A phenylalanine lay at the heart of the site, on a target strand among leucines, with a glutamate and an arginine nearby. The target was the alpha subunit of protocatechuate 3,4-dioxygenase from Streptosporangium, and the binder was a 63-residue minibinder. Every structure and binding outcome described here was predicted by computer, and none was measured.

Target sequence: MPAPSLPPTPSQTVGPFFAYALPYAEGPFAVSEDHPDAIELHGRVLDGAGEPVPDALLEICQPGLFGRCPTEADGSYRFRTARPDTYIPLLVFARGLLKPVWTRVYLTGDAPFLAGLDPVRRGTLVASPSGERSYRFDVRLQGDRETVFLHHVPPRG

Starting binder: NRPFTRYFEDEDDNFFVLFQLPSGELKLFEFADDGDYYEIEDPKEFLRENGLEDVSKLHSFFQ

Predicted structure:
Amino acid sequence: MPAPSLPPTPSQTVGPFFAYALPYAEGPFAVSEDHPDAIELHGRVLDGAGEPVPDALLEICQPGLFGRCPTEADGSYRFRTARPDTYIPLLVFARGLLKPVWTRVYLTGDAPFLAGLDPVRRGTLVASPSGERSYRFDVRLQGDRETVFLHHVPPRG
Amino acid sequence: NRPFTRYFEDEDDNFFVLFQLPSGELKLFEFADDGDYYEIEDPKEFLRENGLEDVSKLHSFFQ
């Protein structure tokens, strides 16, 4: 595979190297396979036309756990992480976003926060079971079923 | 090294994201207002020139 230090083709290098330069082999695997609370979180990142976003980067962060995963050509991503107490914070970087977007991945629909959302918006935050310890969560960056993004800006002070 | 992702804005409100890999290597990107992003080749020099060499002071998305 090409080295991360390969020079870009133009003087204003952009885009493609973002997804190549940041991933690392263990990035998607925030916990070991034998972790007692291990789950798979997977899905696709889609644009407003429902097309895959192949040059996106996703990050998760839970207490003591960090994951980083690029999308594949078909927009797919996956993590092995721990079942959350409440939700999995998910950060998404993609070309065309002025800033990265932040969301929450819930494994069930009964959280109090979700009760404050109408059913369509609530549904965008709840992962679907796809196996015994596997959950599917698609990220839709635009459109009618756009994922609810929380513009959570930490206080500066 | 523990991987991280942090961000900052400069005095002109340009938005930057700093990534650390497990090796300790840093990658720095400016997110432009055209919806694209640009890699800054020498992150440590850029941070030093902007008074941001203490990366623990940069903002986190996850808090």
């Amino acid at each position: 595979m090409p080295a991360p230090s390969l020079p870009p083709t133009p003087s204003q290098t952009v885009g493609p190297f973002f997804a190549y330069a940041l991933p690392y082999a263990e990035g998607p695997f925030a916990v070991s396979e034998d972790h007692p609370d291990a789950i798979e979180l997977h899905g696709r990142v889609l644009d407003g036309a429902g097309e895959p976003v192949p040059d996106a980067l996703l990050e998760i962060c839970q207490p003591g756990l960090f994951g980083r995963c690029p999308t594949e050509a078909d927009g797919s991503y996956r993590f092995r992480t721990a079942r959350p107490d409440t939700y999995i914070p998910l950060l998404v970087f993609a070309r065309g976003l002025l800033k990265p977007v932040w969301t929450r991945v819930y494994l069930t629909g009964d959280a109090p926060f979700l009760a404050g959302l109408d059913p369509v918006r609530r549904g965008t935050l709840v992962a679907s079971p796809s196996g015994e310890r596997s959950y599917r969560f698609d990220v839709r960056l635009q459109g009618d079923r756009e994922t609810v993004f929380l513009h959570h800006v930490p206080p500066r002070g | 090294n523990r991987p991280f992702t942090r961000y900052f804005e400069d005095e002109d409100d340009n938005f930057f994201v700093l990534f650390q890999l497990p090796s300790g290597e840093l990658k720095l990107f400016e997110f432009a207002d055209d919806g694209d992003y640009y890699e800054i080749e020498d992150p440590k020099e850029f941070l030093r020139e902007n008074g941001l060499e203490d990366v623990s002071k940069l903002h986190s998305f996850f808090q």

That phenylalanine, target F93, initially met binder T5, V17, F19 and F31. Each variant was made from the best design so far and compared with it.

## Variant 1: positions 21 and 59

The substitutions were L to M at position 21 and H to Y at position 59. Binder L21, on strand 2, grazed target A21, L22, P23 and R68, while loop residue H59 had no lasting partner. The variant ranked worse and was dropped.

M21 lay against target L22 and Y24, and Y59 reached target H152. However, the binder shifted, losing contacts that included its Q20 backbone hydrogen bond to target R68. Those losses may have outweighed the gains.

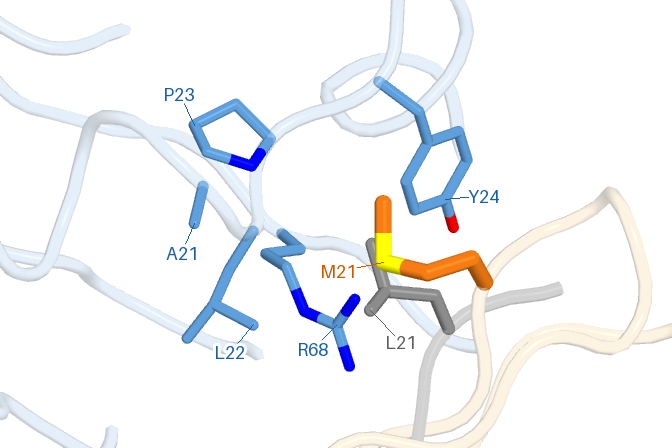
L to M at position 21, with the old side chain gray, the new one orange and target A21, L22, P23, Y24 and R68 blue. The close-ups each come from a single predicted structure, whose polar contacts are dashed; the text goes by what most predictions agree on, which may be fewer bonds.

## Variant 2: positions 19 and 62

F to M at position 19 came with F to Y at position 62. Binder F19, on strand 2, touched target L22, L57 and F93, and loop residue F62 rested against target E59, I60, C61, P89 and L91. Predicted binding was greatly reduced, and neither substitution was kept.

The binder could no longer be placed reliably. Losing a ring at 19 or adding a hydroxyl at 62 could each have disturbed close hydrophobic packing.

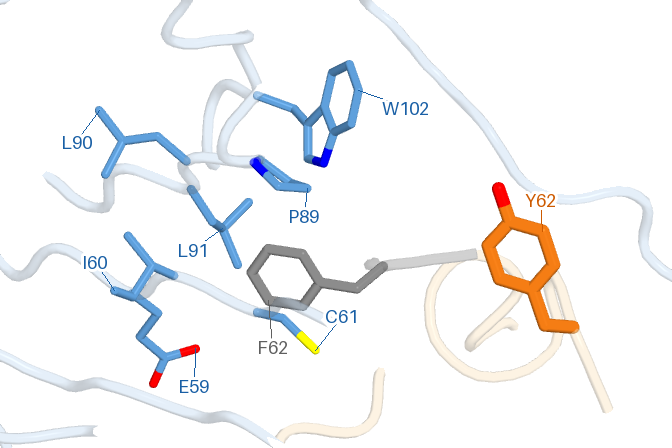
F to Y at position 62, overlaid on the earlier pose near target C61, P89 and L91.

## Variant 3: positions 5 and 62

This variant combined T to S at position 5 with F to E at position 62. Binder T5, on strand 1, hydrogen-bonded to target E59 and R68 and touched F93, while binder F62 occupied the patch around target L91. The modelled interaction became much weaker, so the starting design stayed.

No dependable pose emerged. Serine lacks threonine's methyl group, and glutamate would have brought a charge to a largely nonpolar patch beside target E59. Either could have been responsible.

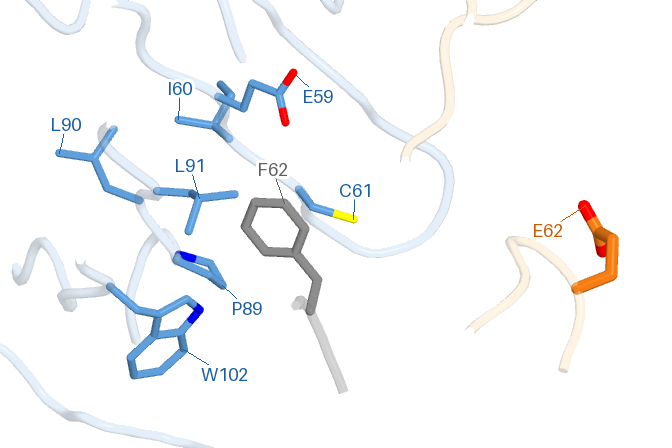
F to E at position 62, overlaid on the earlier pose near target E59, P89 and L91.

## Variant 4: positions 33 and 60

Next came D to Y at position 33, on strand 3, and S to D at position 60, in a loop. Binder D33 brushed target L98, and binder S60 brushed target P154. The pair ranked far worse and was discarded.

The binder's placement became uncertain, which such faint original contacts did not explain.

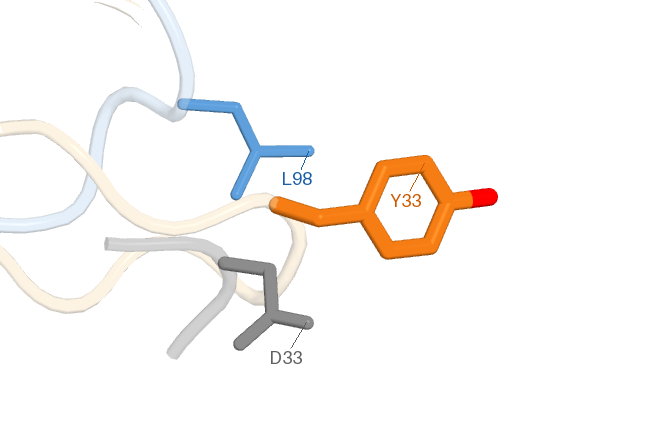
D to Y at position 33, overlaid on the earlier pose beside target L98.

## Variant 5: positions 7 and 38

Y to V at position 7 was paired with Y to L at position 38. Binder Y7, on strand 1, touched target P154, and Y38, on strand 4, touched target V14. Together they were expected to reduce affinity sharply, and both were rejected.

No convincing complex was modelled. The smaller side chains may have fallen short of the target or supported the binder's own sheet less well.

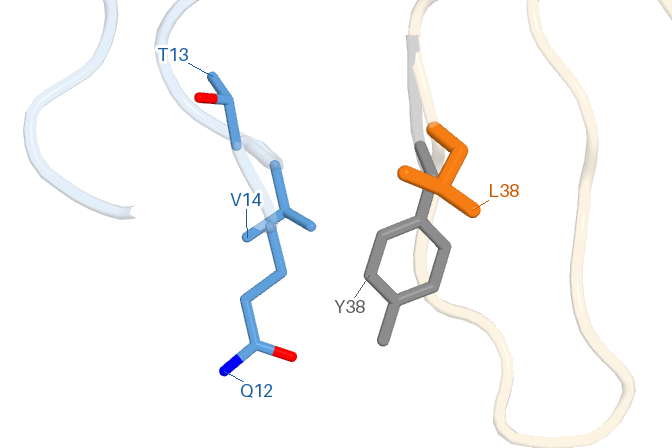
Y to L at position 38, overlaid on the earlier pose beside target Q12, T13 and V14.

## Variant 6: positions 20 and 21

Strand 2 received Q to R at position 20 and L to Y at position 21. The backbone of binder Q20 hydrogen-bonded to target R68, while L21 skimmed that arginine and target A21 to P23. Predicted binding was improved, making this the best design so far.

Y21 lay against target L22 and Y24 and hydrogen-bonded to the backbone of A21 and L22, whereas R20 only grazed target R68. Binder K27 and Y37 gained hydrogen bonds to the target backbone. Tyrosine plausibly suited this loop by offering both a ring and a hydroxyl, although neither substitution was tested alone.

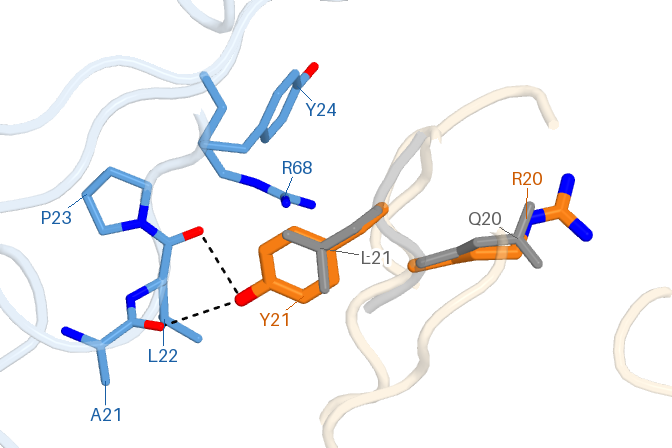
L to Y at position 21 and Q to R at position 20, with target A21, L22, Y24 and R68.

## Variant 7: positions 2 and 59

The terminal loops received R to F at position 2 and H to K at position 59. Binder R2 had no consistent partner, and H59 now touched target P155. The variant ranked better, and both substitutions were carried forward.

F2 settled against target G64, L65 and F66, while K59 held no lasting contact. The new packing was not necessarily the cause, since removing the arginine or changing position 59 could also have helped.

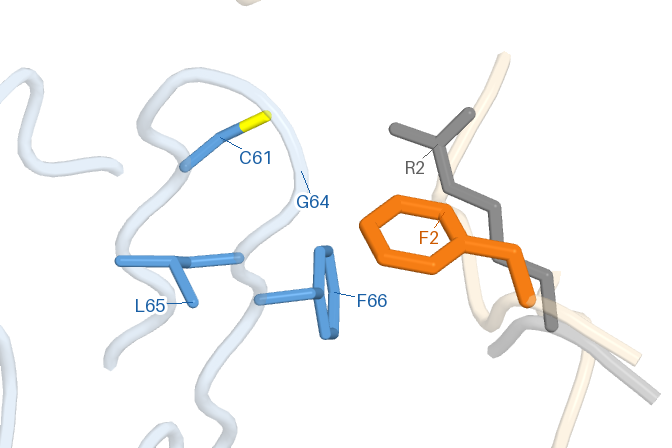
R to F at position 2, with target C61, G64, L65 and F66.

## Variant 8: positions 3 and 31

P to V at position 3 accompanied F to I at position 31. Binder P3, in a loop, touched target F66, and F31, on strand 3, met target F18 and F93. The modelled interaction got weaker, and the variant was set aside.

V3 contacted target Y24 and F66, but I31 merely brushed target L98 and P100. The binder shifted, and its F2 lost contact. A likely cost was breaking up the aromatic cluster around position 31, though losing the rigid proline may also have mattered.

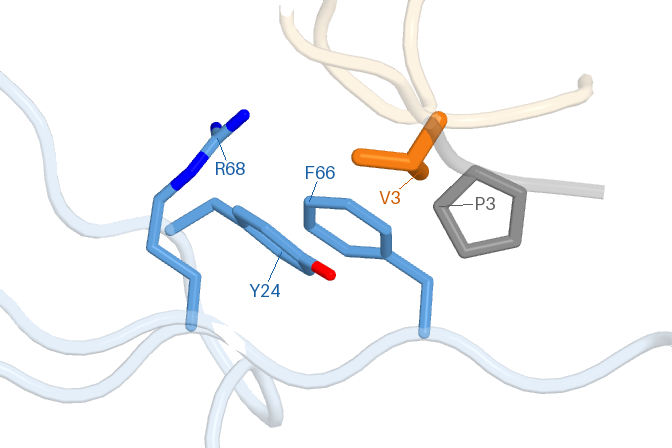
P to V at position 3, with target Y24, F66 and R68.

## Variant 9: positions 29 and 34

Here the substitutions were F to I at position 29 and D to I at position 34. Binder F29, on strand 3, leaned on target F17 and L22, and loop residue D34 grazed target Q12. The pair was expected to enhance affinity and joined the best design so far.

I29 kept the same partners, and I34 met target G96 and L98. Binder G35 gained a hydrogen bond to target R95, and binder Y37 bonded to the backbone of target A94 and R95. A hydrophobic residue at 34 may have seated these neighbours against the target loop, although I29 could have contributed.

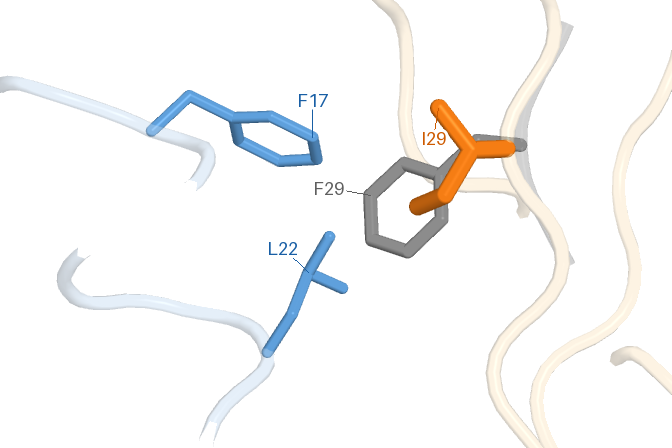
F to I at position 29, with target F17 and L22.

## Variant 10: positions 5 and 29

T to H at position 5 was combined with I to Q at position 29. Binder T5 still bridged target E59 and R68, and I29 touched target F17 and L22. Predicted binding was severely reduced, so neither was retained.

The prediction gave no trustworthy arrangement. Histidine may have been too bulky to replace threonine, and glutamine too polar for its hydrophobic neighbours.

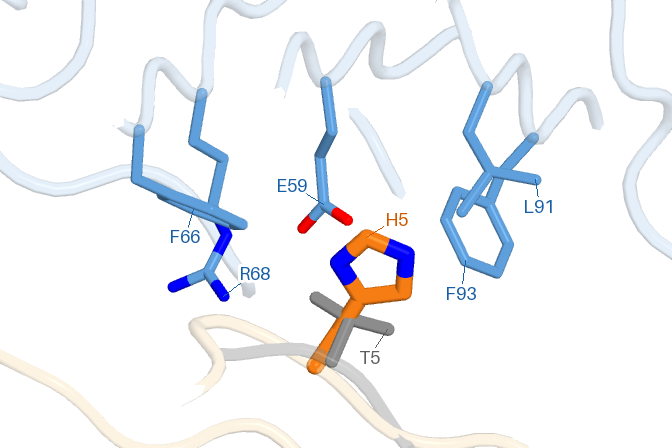
T to H at position 5, overlaid on the earlier pose near target E59, R68 and F93.

## Variant 11: positions 5 and 31

This variant carried T to I at position 5 and F to H at position 31. Both old residues touched target F93, with T5 also bonding to target E59 and R68, and F31 meeting target F18. It ranked far worse and was dropped.

The binding mode was unresolved. Isoleucine has no hydroxyl for the charged pair, and histidine is more polar than phenylalanine, so either could have undermined the centre of the interface.

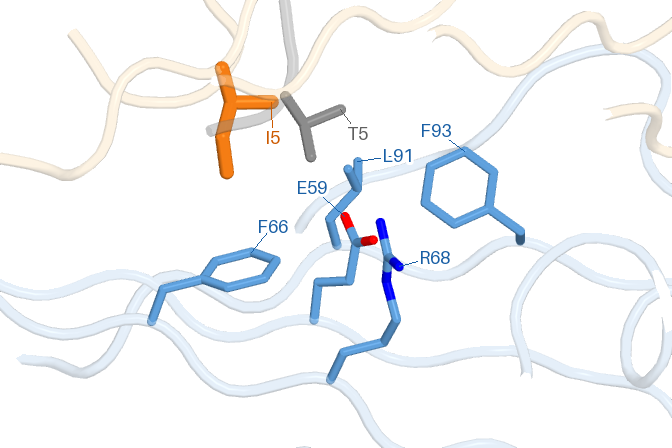
T to I at position 5, with target E59, F66, R68, L91 and F93.

## Variant 12: positions 2 and 19

F to Y at position 2 came with F to Y at position 19. Binder F2 lay along target G64 to F66, and F19 now touched target L22, R68 and F93. Predicted binding was essentially unchanged, and the phenylalanines stayed.

Y2 hydrogen-bonded to the backbone of target L65 and F66, and Y19 kept the old partners. Elsewhere, binder Y37 gained a backbone bond with target T13, while binder I29 lost target L22. Keeping the rings probably preserved most of the packing, but the extra bonds brought no net benefit.

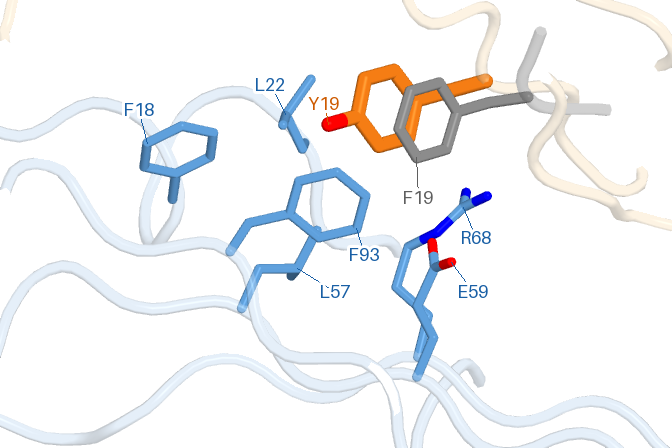
F to Y at position 19, with target L22, L57, R68 and F93.

## Variant 13: positions 3 and 5

P to L at position 3 was joined by T to H at position 5. Binder P3 rested on target F66, and T5 engaged target E59, R68 and F93. The modelled interaction got far weaker, and the pair was rejected.

L3 made no stable contact. H5 bonded to target E59 and touched F66 and L91, but no longer engaged R68 or F93. Binder F4 and F19 also lost target R68, suggesting that disruption around this arginine was costly, whichever substitution caused it.

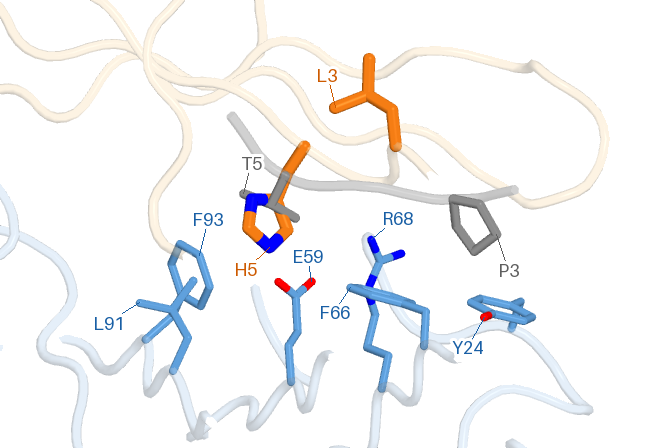
T to H at position 5 and P to L at position 3, with target E59, F66, R68 and F93.

## Variant 14: positions 9 and 14

The substitutions were E to M at position 9, on strand 1, and N to K at position 14, on strand 2. Binder E9 formed a salt bridge with target K99, while N14 had no regular partner. The variant ranked about the same and was not adopted.

M9 only skimmed target K99, K14 stayed unengaged, and the backbone of binder R20 gained a hydrogen bond to target R68. The salt bridge appeared dispensable, perhaps because water competes well for charged groups.

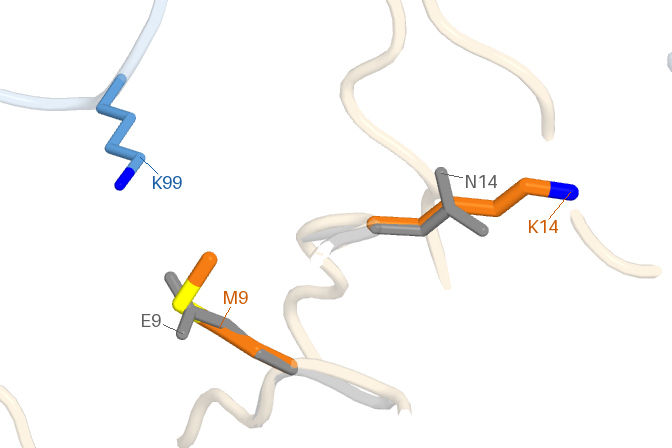
E to M at position 9 and N to K at position 14, with target K99 and the old binder overlaid on the new pose.

## Variant 15: positions 2 and 13

F to K at position 2 accompanied D to G at position 13. Binder F2 touched target G64, L65 and F66, whereas D13, on strand 2, had no persistent contact. Expected affinity hardly moved, so the best design so far stood.

Neither new residue engaged the target. Binder Y7 gained target H152, and binder F62 lost target W102. The ring at position 2 apparently mattered less than its contacts suggested.

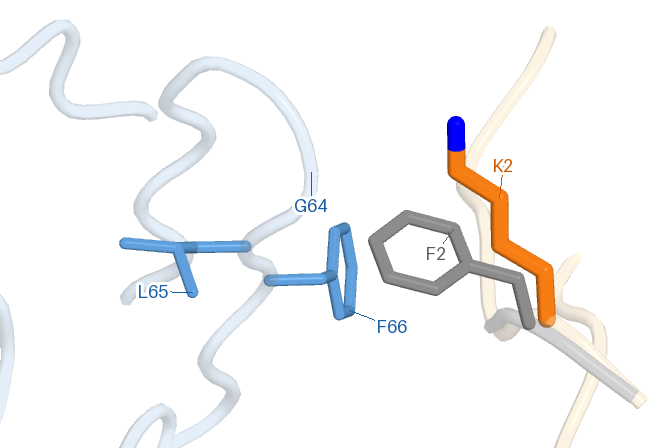
F to K at position 2, with target G64, L65 and F66.

## Variant 16: positions 4 and 7

Strand 1 received F to L at position 4 and Y to L at position 7. The backbone of binder F4 hydrogen-bonded to target R68, and Y7 touched target V153. Predicted binding was greatly reduced, and neither was kept.

The binder had no well-defined placement. Leucine could have made the same backbone bond, so the likelier cost was lost aromatic packing, against the target or within the binder.

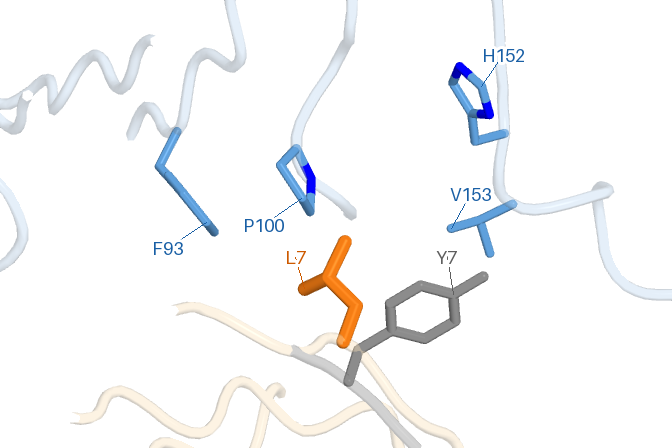
Y to L at position 7, overlaid on the earlier pose near target F93, P100, H152 and V153.

## The resulting design

Variant 9 was the overall best and ranked far better than the start. Its new residues were F2, R20, Y21, I29, I34 and K59.

Final binder: NFPFTRYFEDEDDNFFVLFRYPSGELKLIEFADIGDYYEIEDPKEFLRENGLEDVSKLKSFFQ

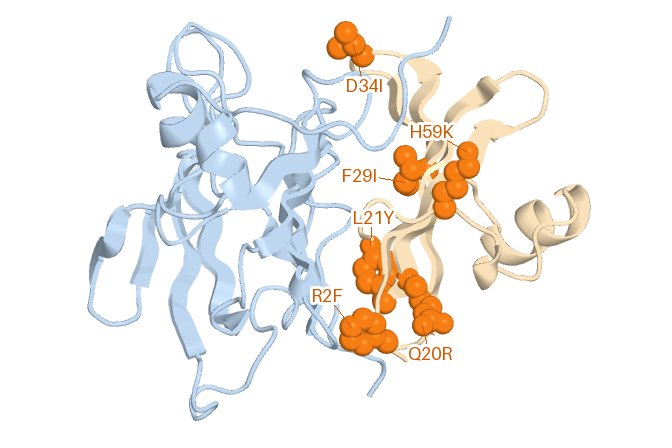
The final complex, with the target pale blue, the binder pale orange and side chains differing from the start as orange spheres.

Because substitutions came in pairs, preferences at single positions remained inferences. The predictions favored a hydrophobic centre, with binder V17, an aromatic ring at 19 and F31 around target F93, and binder F61 and F62 against target L91. They also favored threonine at 5, whose small, hydroxyl-bearing side chain linked target E59 and R68. At the edges, the better designs had a tyrosine at 21 bonding to the target backbone, hydrophobic residues at 29 and 34, and Y37 against the loop around target R95.

Binder positions 2 and 9 appeared tolerant, and extra contacts alone did not ensure a better ranking. The changes to avoid, as far as the predictions showed, were replacing binder T5 or F62, removing the hydrophobic rings at 7, 19 or 31, making position 29 polar, and disturbing strand 1 where it met target R68.